The target is a gamma-glutamylcyclotransferase AIG2-like domain-containing protein from Pseudonocardiaceae, or possibly one domain of it.

Target sequence: MFVYGTLQPGQSAWGLVEPLTSGSPEPARASGTLHDTGLGYPALRPGGGVANVPGHVLRLTSPEEALPVLDEYEGDEYRRVRVTLPDGRVCWTYLWRGPVDGFAELPEGWV

The binder was a 125-residue nanobody, starting from: EVQLVESGGGLVQAGGSLRLFCAASGFTLGDYAVAWLRQAPGKRREWVAYILTVGVTDYADSVRDRFTISRDNAKNTVSLQMNSLKPEDTAIYFCAARRTGARAFVALNLGGAHWGQGTQVTVSS

Here is the predicted structure of the unmutated complex.
């Protein structure tokens, strides 16, 4: 699972996701653009081939149990997909479903 | 008519306990993610805890290990057990229910949520 927003270590939803993981979070980057929704969470759009979205890779202990929980947390504004990171790893991540017109880009990632 | 009604607030000494209740009418609360939020005088609203439809919970760091959110679908209620209360817990406590995305509670993006009117909790030193 690649996380880039509120599910990251030190972010507001880390307490939800940490019990669903094993091992240490691994810093990683994804290809695409990150946008500030203005709603208190970011939007990831895929593409570009440039590794410019900082985040973490998490190892889910039991994906069958974890993914429904994370889907309910993320909600209908996001779609769960598989992405290939620039380092070749295939991970689950959450992509923003809506338009990003008018959102500010976050070239340094989610704080 | 769709309503959420909070109850159980009051005045309590520091170190004491209270149990808040959120009762729903006009809809099935078990189909919703439910959160407790609070707002102290002169402060921004903040999220406290949420419970997902699957029963998984999370808490703000300031209340973790002191507060417990729980759900009783047979009574169509959610409750918040508050232990080891501190003066900084003094606030109006609200419950909110959403069908989509518990992240919205944490971000305080509550458009489309059902809301209660709130219940006052006052913790004296």
């Amino acid at each position: 699972m690649f996380v880039y927003g509120t599910l990251q270590p030190g972010q507001s939803a880390w307490g939800l996701v940490e019990p669903l993981t094993s091992g240490s979070p691994e810093p990683a980057r994804a290809s695409g653009t990150l946008h500030d929704t203005g709603l208190g969470y970011p939007a990831l759009r895929p593409g570009g081939g440039v590794a410019n979205v900082p985040g973490h890779v998490l190892r889910l202990t039991s994906p069958e149990e974890a993914l429904p929980v994370l889907d309910e947390y993320e909600g209908d504004e996001y779609r769960r997909v598989r992405v290939t990171l620039p380092d070749g790893r295939v991970c689950w991540t959450y992509l923003w479903r809506g338009p990003v017109d008018g959102f500010a880009e976050l070239p340094e990632g989610w704080v | 008519e769709v309503q959420l009604v909070e109850s159980g607030g009051g005045l309590v000494q520091a170190g004491g306990s209270l149990r808040l209740f959120c009762a729903a009418s006009g809809f099935t609360l078990g189909d919703y993610a439910v959160a407790w939020l609070r707002q102290a005088p002169g402060k921004r609203r903040e999220w406290v805890a949420y419970i997902l439809t699957v029963g998984v919970t999370d808490y703000a760091d300031s209340v973790r290990d002191r507060f417990t959110i729980s759900r009783d679908n047979a009574k169509n209620t959610v409750s918040l057990q508050m232990n080891s209360l501190k003066p900084e817990d003094t606030a109006i406590y609200f419950c909110a229910a959403r069908r989509t995305g518990a992240r919205a509670f944490v971000a305080l993006n509550l458009g489309g949520a059902h809301w209660g009117q709130g219940t006052q909790v006052t913790v004296s030193s």

The target site combined an acidic stretch (Glu72, Glu74, Asp76, Glu77), aromatic rings (Tyr41, Tyr73, Tyr78) and aliphatic side chains (Leu16, Leu39, Val69). The nanobody met it with CDR2, around positions 50 to 58, and CDR3, around 100 to 109. Numbering is sequential along each chain and follows no antibody scheme.

The structures and binding effects, however plausible, were computed rather than measured. Every mutation was made in the binder, on the best design so far, called the parent.

## Variant 1

Alanine 102 went to tyrosine, and arginine 103 and asparagine 109 to phenylalanine. On the target, Ala102 had made backbone hydrogen bonds with Glu72 and Tyr73, Arg103 a salt bridge with Glu74, and Asn109 a hydrogen bond to Tyr41. Set against the parent, predicted binding was far inferior. No reliable pose emerged, perhaps because three new rings crowded CDR3.

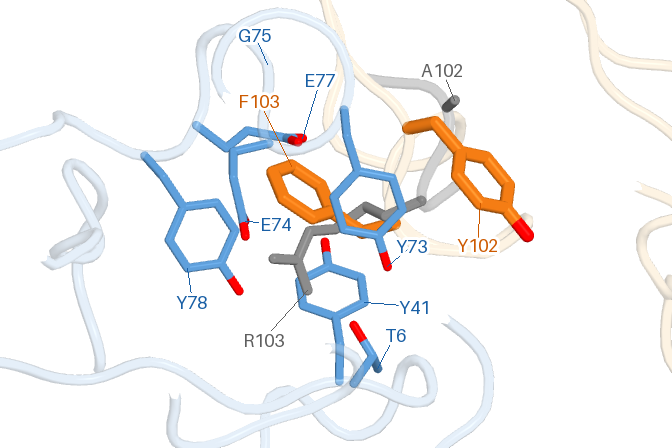
Arginine 103 to phenylalanine and alanine 102 to tyrosine, with old side chains gray, new ones orange, and target residues including Tyr73 and Glu74 blue. Dashes in these pictures mark polar contacts in a single prediction; the text goes by what most predictions agree on, which may be fewer bonds.

## Variant 2

Leucine 52 went to isoleucine, threonine 100 to arginine, and arginine 103 to histidine. The originals had touched target Glu72, Asp76 and Glu74, respectively. The prediction was a large impairment. The binder could not be placed confidently, leaving the cause unresolved.

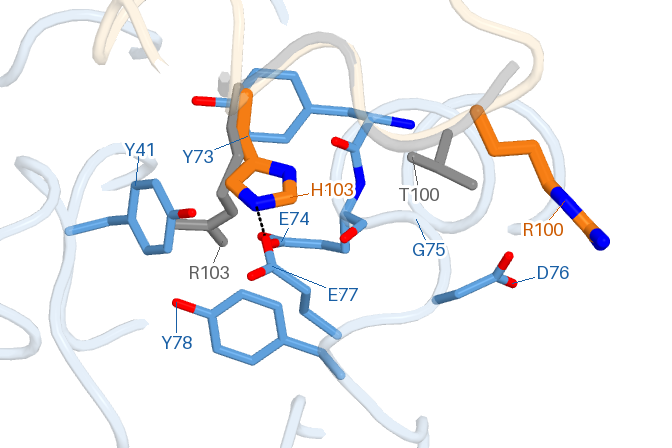
Arginine 103 to histidine and threonine 100 to arginine, with target Tyr41, Glu74 and Asp76.

## Variant 3

Aspartate 58, resting on target Gly15 and Leu16, went to asparagine, and alanine 104, grazing target Tyr41, went to lysine. Modelled in complex, this variant seemed a stronger binder and became the parent.

Position 58 moved its hydrogen bond from the backbone of target Leu16 to that of Ser12, and Lys104 formed a salt bridge with target Glu77. Binder Tyr50 and Val56 gained contacts with target Tyr73 and Leu16, while binder Thr100 left target Asp76. Both mutations made the binder more positive, which plausibly suited this acidic site.

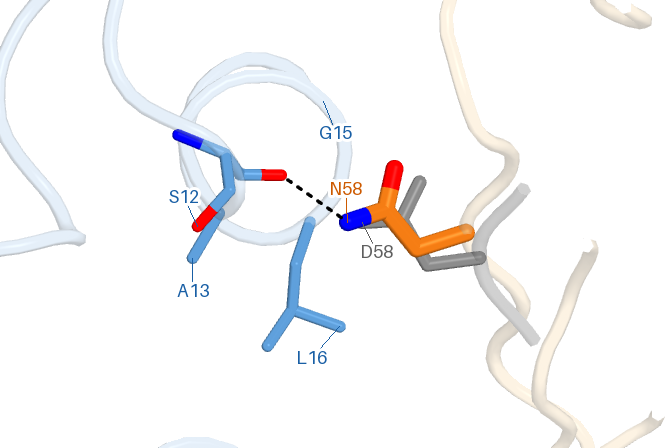
Aspartate 58 to asparagine, with target Ser12, Gly15 and Leu16.

## Variant 4

Asparagine 58 went to serine, alanine 102 to phenylalanine, and lysine 104 to leucine, replacing partners of target Ser12, Tyr73 and Glu77. Predicted binding suffered greatly, and no dependable pose was found. Leucine could not keep the salt bridge, though the other mutations may also have hurt.

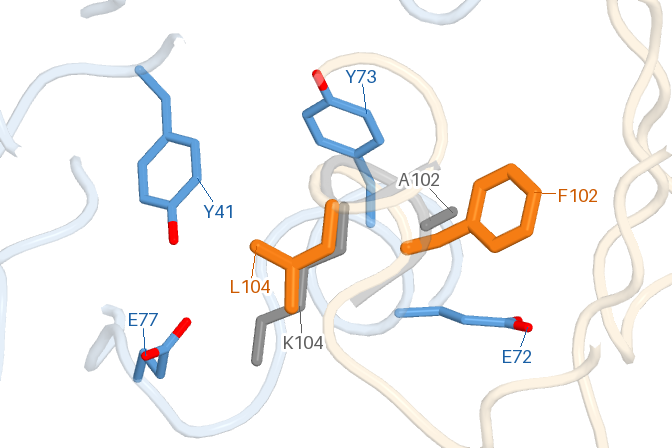
Alanine 102 to phenylalanine and lysine 104 to leucine, with target Tyr73 and Glu77.

## Variant 5

Leucine 52, against target Glu72, went to lysine, and valine 54, brushing target Val69 and Glu72, went to histidine. The computed effect was strongly detrimental, with no trustworthy pose. A nearby glutamate was apparently no guarantee that adding positive charge would help.

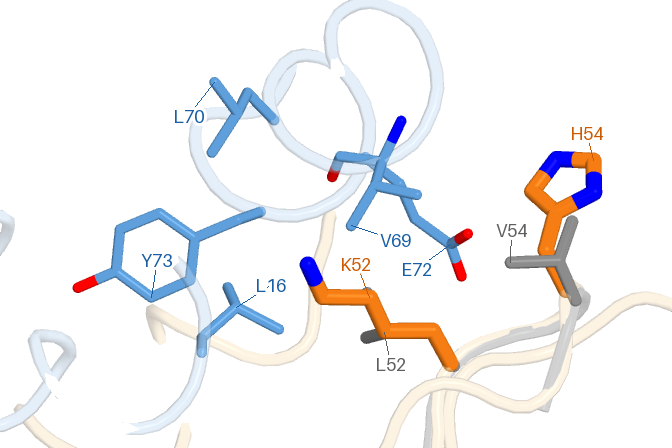
Leucine 52 to lysine and valine 54 to histidine, laid onto the parent's pose beside target Val69 and Glu72.

## Variant 6

Leucine 52 went to isoleucine and alanine 107 to serine, at contacts with target Glu72 and Tyr41. By the model's reckoning, this was a weaker binder. Both contacts survived and Ile52 also reached target Val69, but binder Tyr50 lost target Tyr73. Altered branching at 52 or added polarity at 107 may have unsettled the fit.

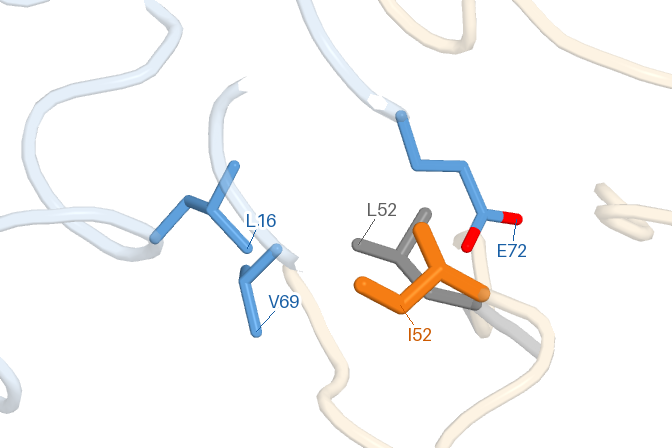
Leucine 52 to isoleucine, with target Leu16, Val69 and Glu72.

## Variant 7

Leucine 52, beside target Glu72, went to valine alone. Compared with the parent, predicted binding was much poorer. Val52 still touched Glu72, so the contacts did not explain the loss. A shorter side chain, branched nearer the backbone, may have filled the space less well.

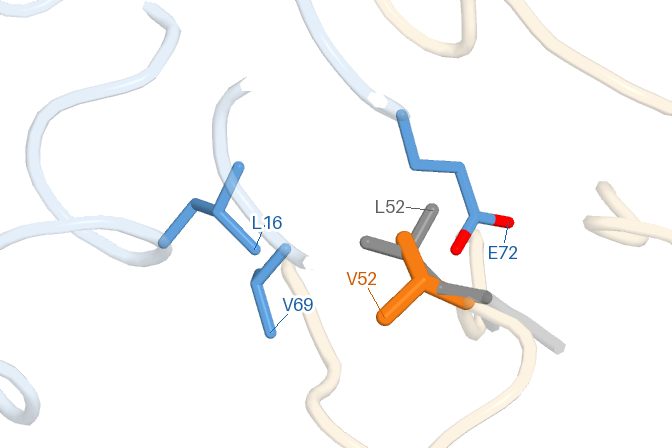
Leucine 52 to valine, with target Leu16, Val69 and Glu72.

## Variant 8

Threonine 100 went to histidine, alanine 102 to leucine, and arginine 103 to tyrosine. On the target, Thr100 had touched Gly75, Ala102 had bonded to Glu72 and Tyr73, and Arg103 had paired with Glu74 amid the three tyrosines. The model indicated an improvement, and this variant became the parent.

His100 spread across target Glu72, Gly75 and Asp76, and Leu102 lay against Glu72 and Tyr73. Tyr103 stayed among the rings, giving up the salt bridge but hydrogen-bonding to target Glu77. Binder Leu52 also reached target Val69. Fuller packing probably helped, though no single mutation could be credited.

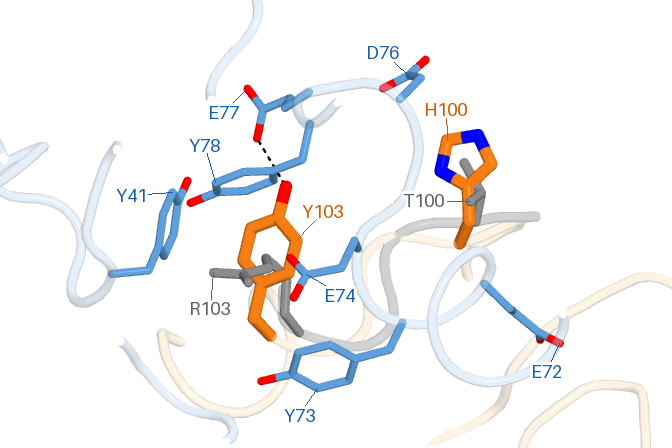
Arginine 103 to tyrosine and threonine 100 to histidine, with target Tyr41, Tyr73, Asp76 and Glu77.

## Variant 9

Asparagine 58 returned to aspartate and tyrosine 103 to arginine, replacing hydrogen-bond partners of target Ser12 and Glu77. In the model, the variant seemed a far weaker binder and had no convincing pose. Both residues had been accommodated in the starting design, suggesting that their fit depended on the surrounding sequence.

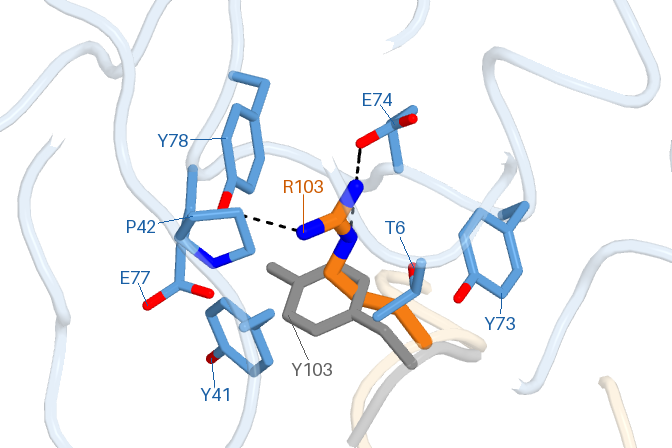
Tyrosine 103 to arginine, with target Tyr41, Glu74 and Glu77.

## Variant 10

Asparagine 58, bonded to the backbone of target Ser12, went to aspartate alone. Predicted binding suffered severely, and the pose became uncertain. Asparagine can donate a hydrogen bond to a backbone carbonyl, whereas charged aspartate cannot and is costlier to bury. That difference probably underlay the preference.

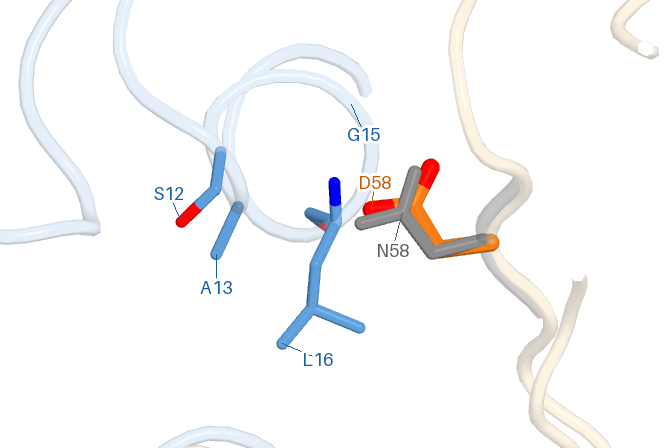
Asparagine 58 to aspartate, with target Ser12, Gly15 and Leu16.

## Variant 11

Leucine 102 and tyrosine 103 went to phenylalanine, and asparagine 109 to threonine. They had hydrogen-bonded to target Tyr73 (through the backbone), Glu77 and Tyr41, respectively. The modelled effect was highly detrimental, with no reliable pose. Every variant with an aromatic residue at 102 had fared this way, hinting at limited room, although each carried other mutations.

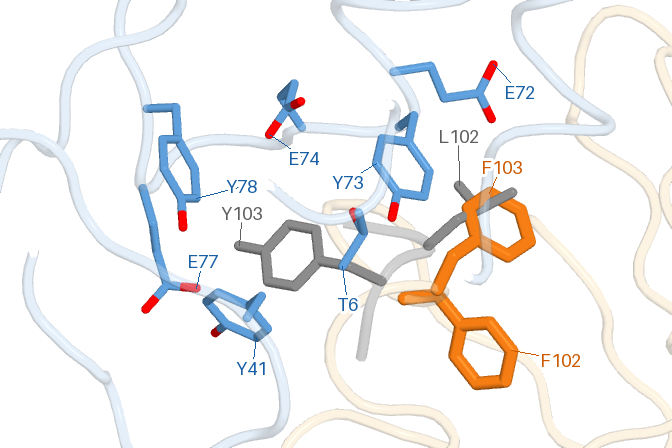
Tyrosine 103 and leucine 102 to phenylalanine, with target Glu72, Tyr73 and Glu77.

## Variant 12

Threonine 53, which held target Glu72 by backbone and side-chain hydrogen bonds, went to tyrosine. Threonine 57, at the edge of target Gly15 and Leu16, went to methionine. The model judged this a far weaker binder and could not place it confidently. Replacing the small, closely engaged Thr53 was the likelier cause.

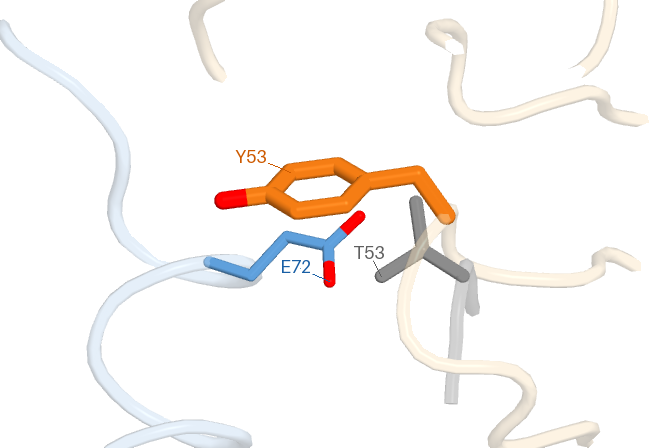
Threonine 53 to tyrosine, with target Glu72.

## Variant 13

Threonine 53 went to arginine, histidine 100 to serine, and lysine 104 to valine. All had engaged the target's acidic stretch. Against the parent, computed binding was inferior.

Arg53 traded a hydrogen bond for a salt bridge with target Glu72, and binder Ala107 gained target Gly40. However, Ser100 lost target Gly75 and Asp76, and Val104 touched target Tyr41 instead of pairing with Glu77. The losses apparently outweighed the gains.

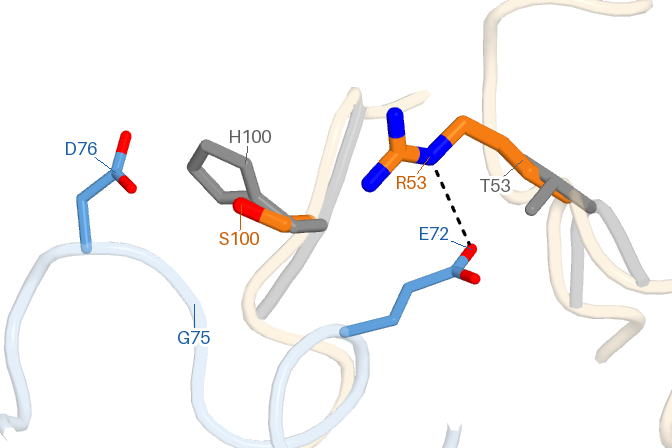
Histidine 100 to serine and threonine 53 to arginine, with target Glu72, Gly75 and Asp76.

## Variant 14

Asparagine 109, hydrogen-bonded to target Tyr41, went to glutamate. The prediction was an improvement, and this variant became the parent. Glu109 kept the bond and also lay against target Leu39 and Tyr41. Its extra methylene probably supplied useful reach, so even this acidic target could accept a well-placed carboxylate.

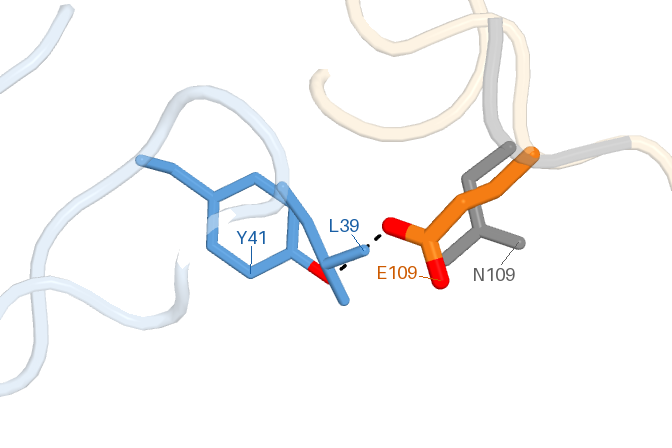
Asparagine 109 to glutamate, with target Leu39 and Tyr41.

## Variant 15

Tyrosine 103, nestled among the target's tyrosines and bonded to its Glu77, went to arginine alone. Modelled binding suffered. Arg103 kept those aromatic neighbours and formed a salt bridge with target Glu74, but lost the Glu77 bond. A hydroxyl-bearing ring seemed to suit this pocket better than a flexible cation.

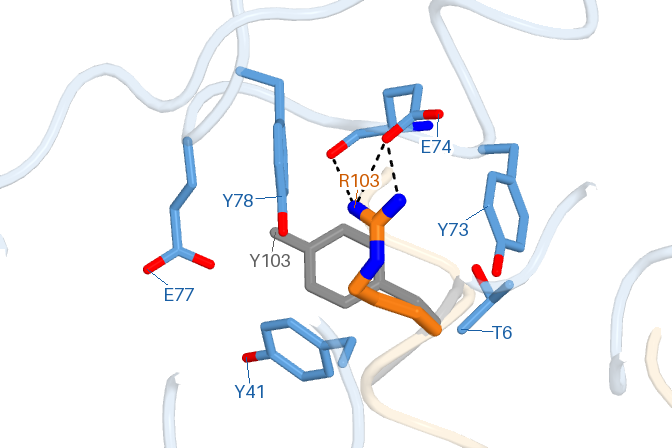
Tyrosine 103 to arginine, with target Tyr73, Glu74, Glu77 and Tyr78.

## Variant 16

Valine 54 went to arginine, tyrosine 103 to tryptophan, and alanine 107 to tyrosine. Val54 had scarcely met the target, while the other two had touched its Tyr41. The predicted effect was strongly unfavorable.

On the target, Arg54 reached Pro68, Trp103 bonded to the backbone of Tyr73 and Glu74, and Tyr107 added Thr6 and Gly40. These contacts did not explain the result, though the added bulk may have imposed strain.

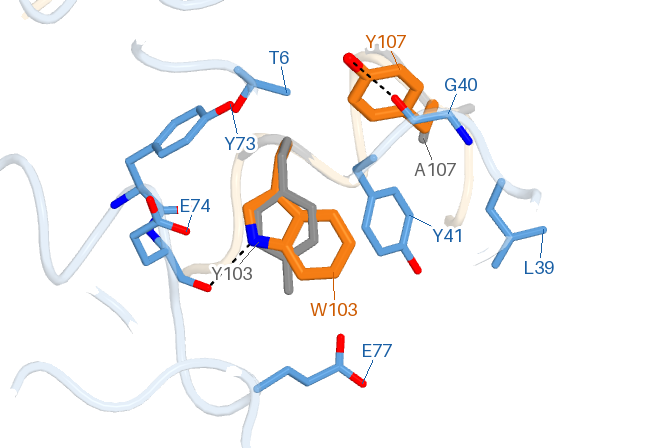
Tyrosine 103 to tryptophan and alanine 107 to tyrosine, with target Gly40, Tyr41 and Tyr73.

## Variant 17

Threonine 57 went to arginine, tyrosine 103 to glutamine, and glutamate 109 to aspartate. On the target, they had respectively skimmed Gly15 and Leu16, occupied the tyrosine pocket, and held Leu39 and Tyr41. By the model's estimate, this was a weaker binder.

Arg57 stayed peripheral, Gln103 lost target Tyr73, Glu77 and Tyr78, and Asp109 hardly reached its former partners. Reduced packing probably outweighed a new hydrogen bond from binder Lys104 to target Tyr41.

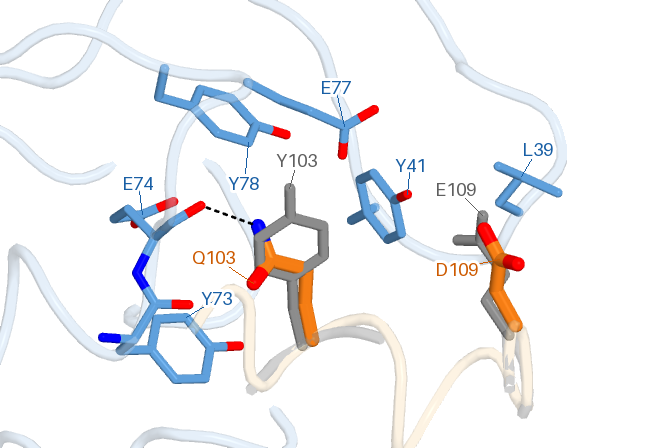
Tyrosine 103 to glutamine and glutamate 109 to aspartate, with target Leu39, Tyr41 and Glu74.

## The final design

Variant 14 was the best overall, with a confidently modelled interface and far better predicted binding than the start. It carried Asn58 and Lys104 from variant 3, His100, Leu102 and Tyr103 from variant 8, and its own Glu109.

Final sequence: EVQLVESGGGLVQAGGSLRLFCAASGFTLGDYAVAWLRQAPGKRREWVAYILTVGVTNYADSVRDRFTISRDNAKNTVSLQMNSLKPEDTAIYFCAARRHGLYKFVALELGGAHWGQGTQVTVSS

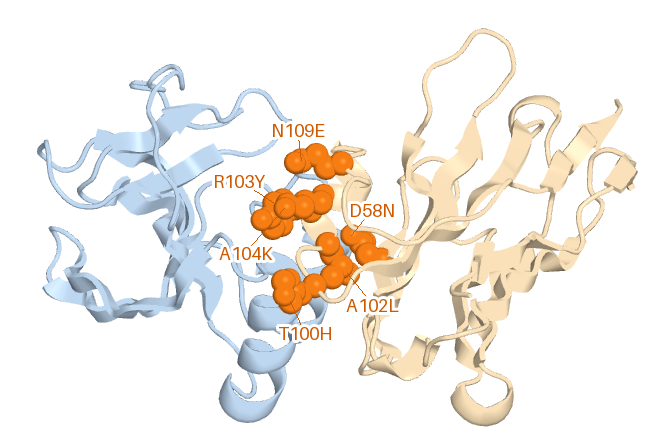
The final complex, with the target pale blue, the binder pale orange, and side chains that differ from the start as orange spheres.

In CDR2, the predictions favored leucine at 52 against target Val69 and Glu72, and a neutral hydrogen-bond donor, asparagine, at 58 for the backbone of target Ser12. Threonine at 53 held target Glu72, though it was never varied alone.

In CDR3, they favored tyrosine at 103 among target Tyr41, Tyr73 and Tyr78, and glutamate at 109, long enough to lie on target Leu39 and Tyr41. His100 and Leu102 along the acidic stretch, and Lys104 opposite target Glu77, were supported only in combination.

The predictions argued most directly against valine at 52, aspartate at 58 and arginine in place of Tyr103. Variants with large aromatic residues at 53, 102 or 107, or that gave up Lys104, also fared worse, always alongside other mutations. Overall, the model favored side chains of fitting length and shape, with well-placed hydrogen bonds, over simply adding bulk or positive charge.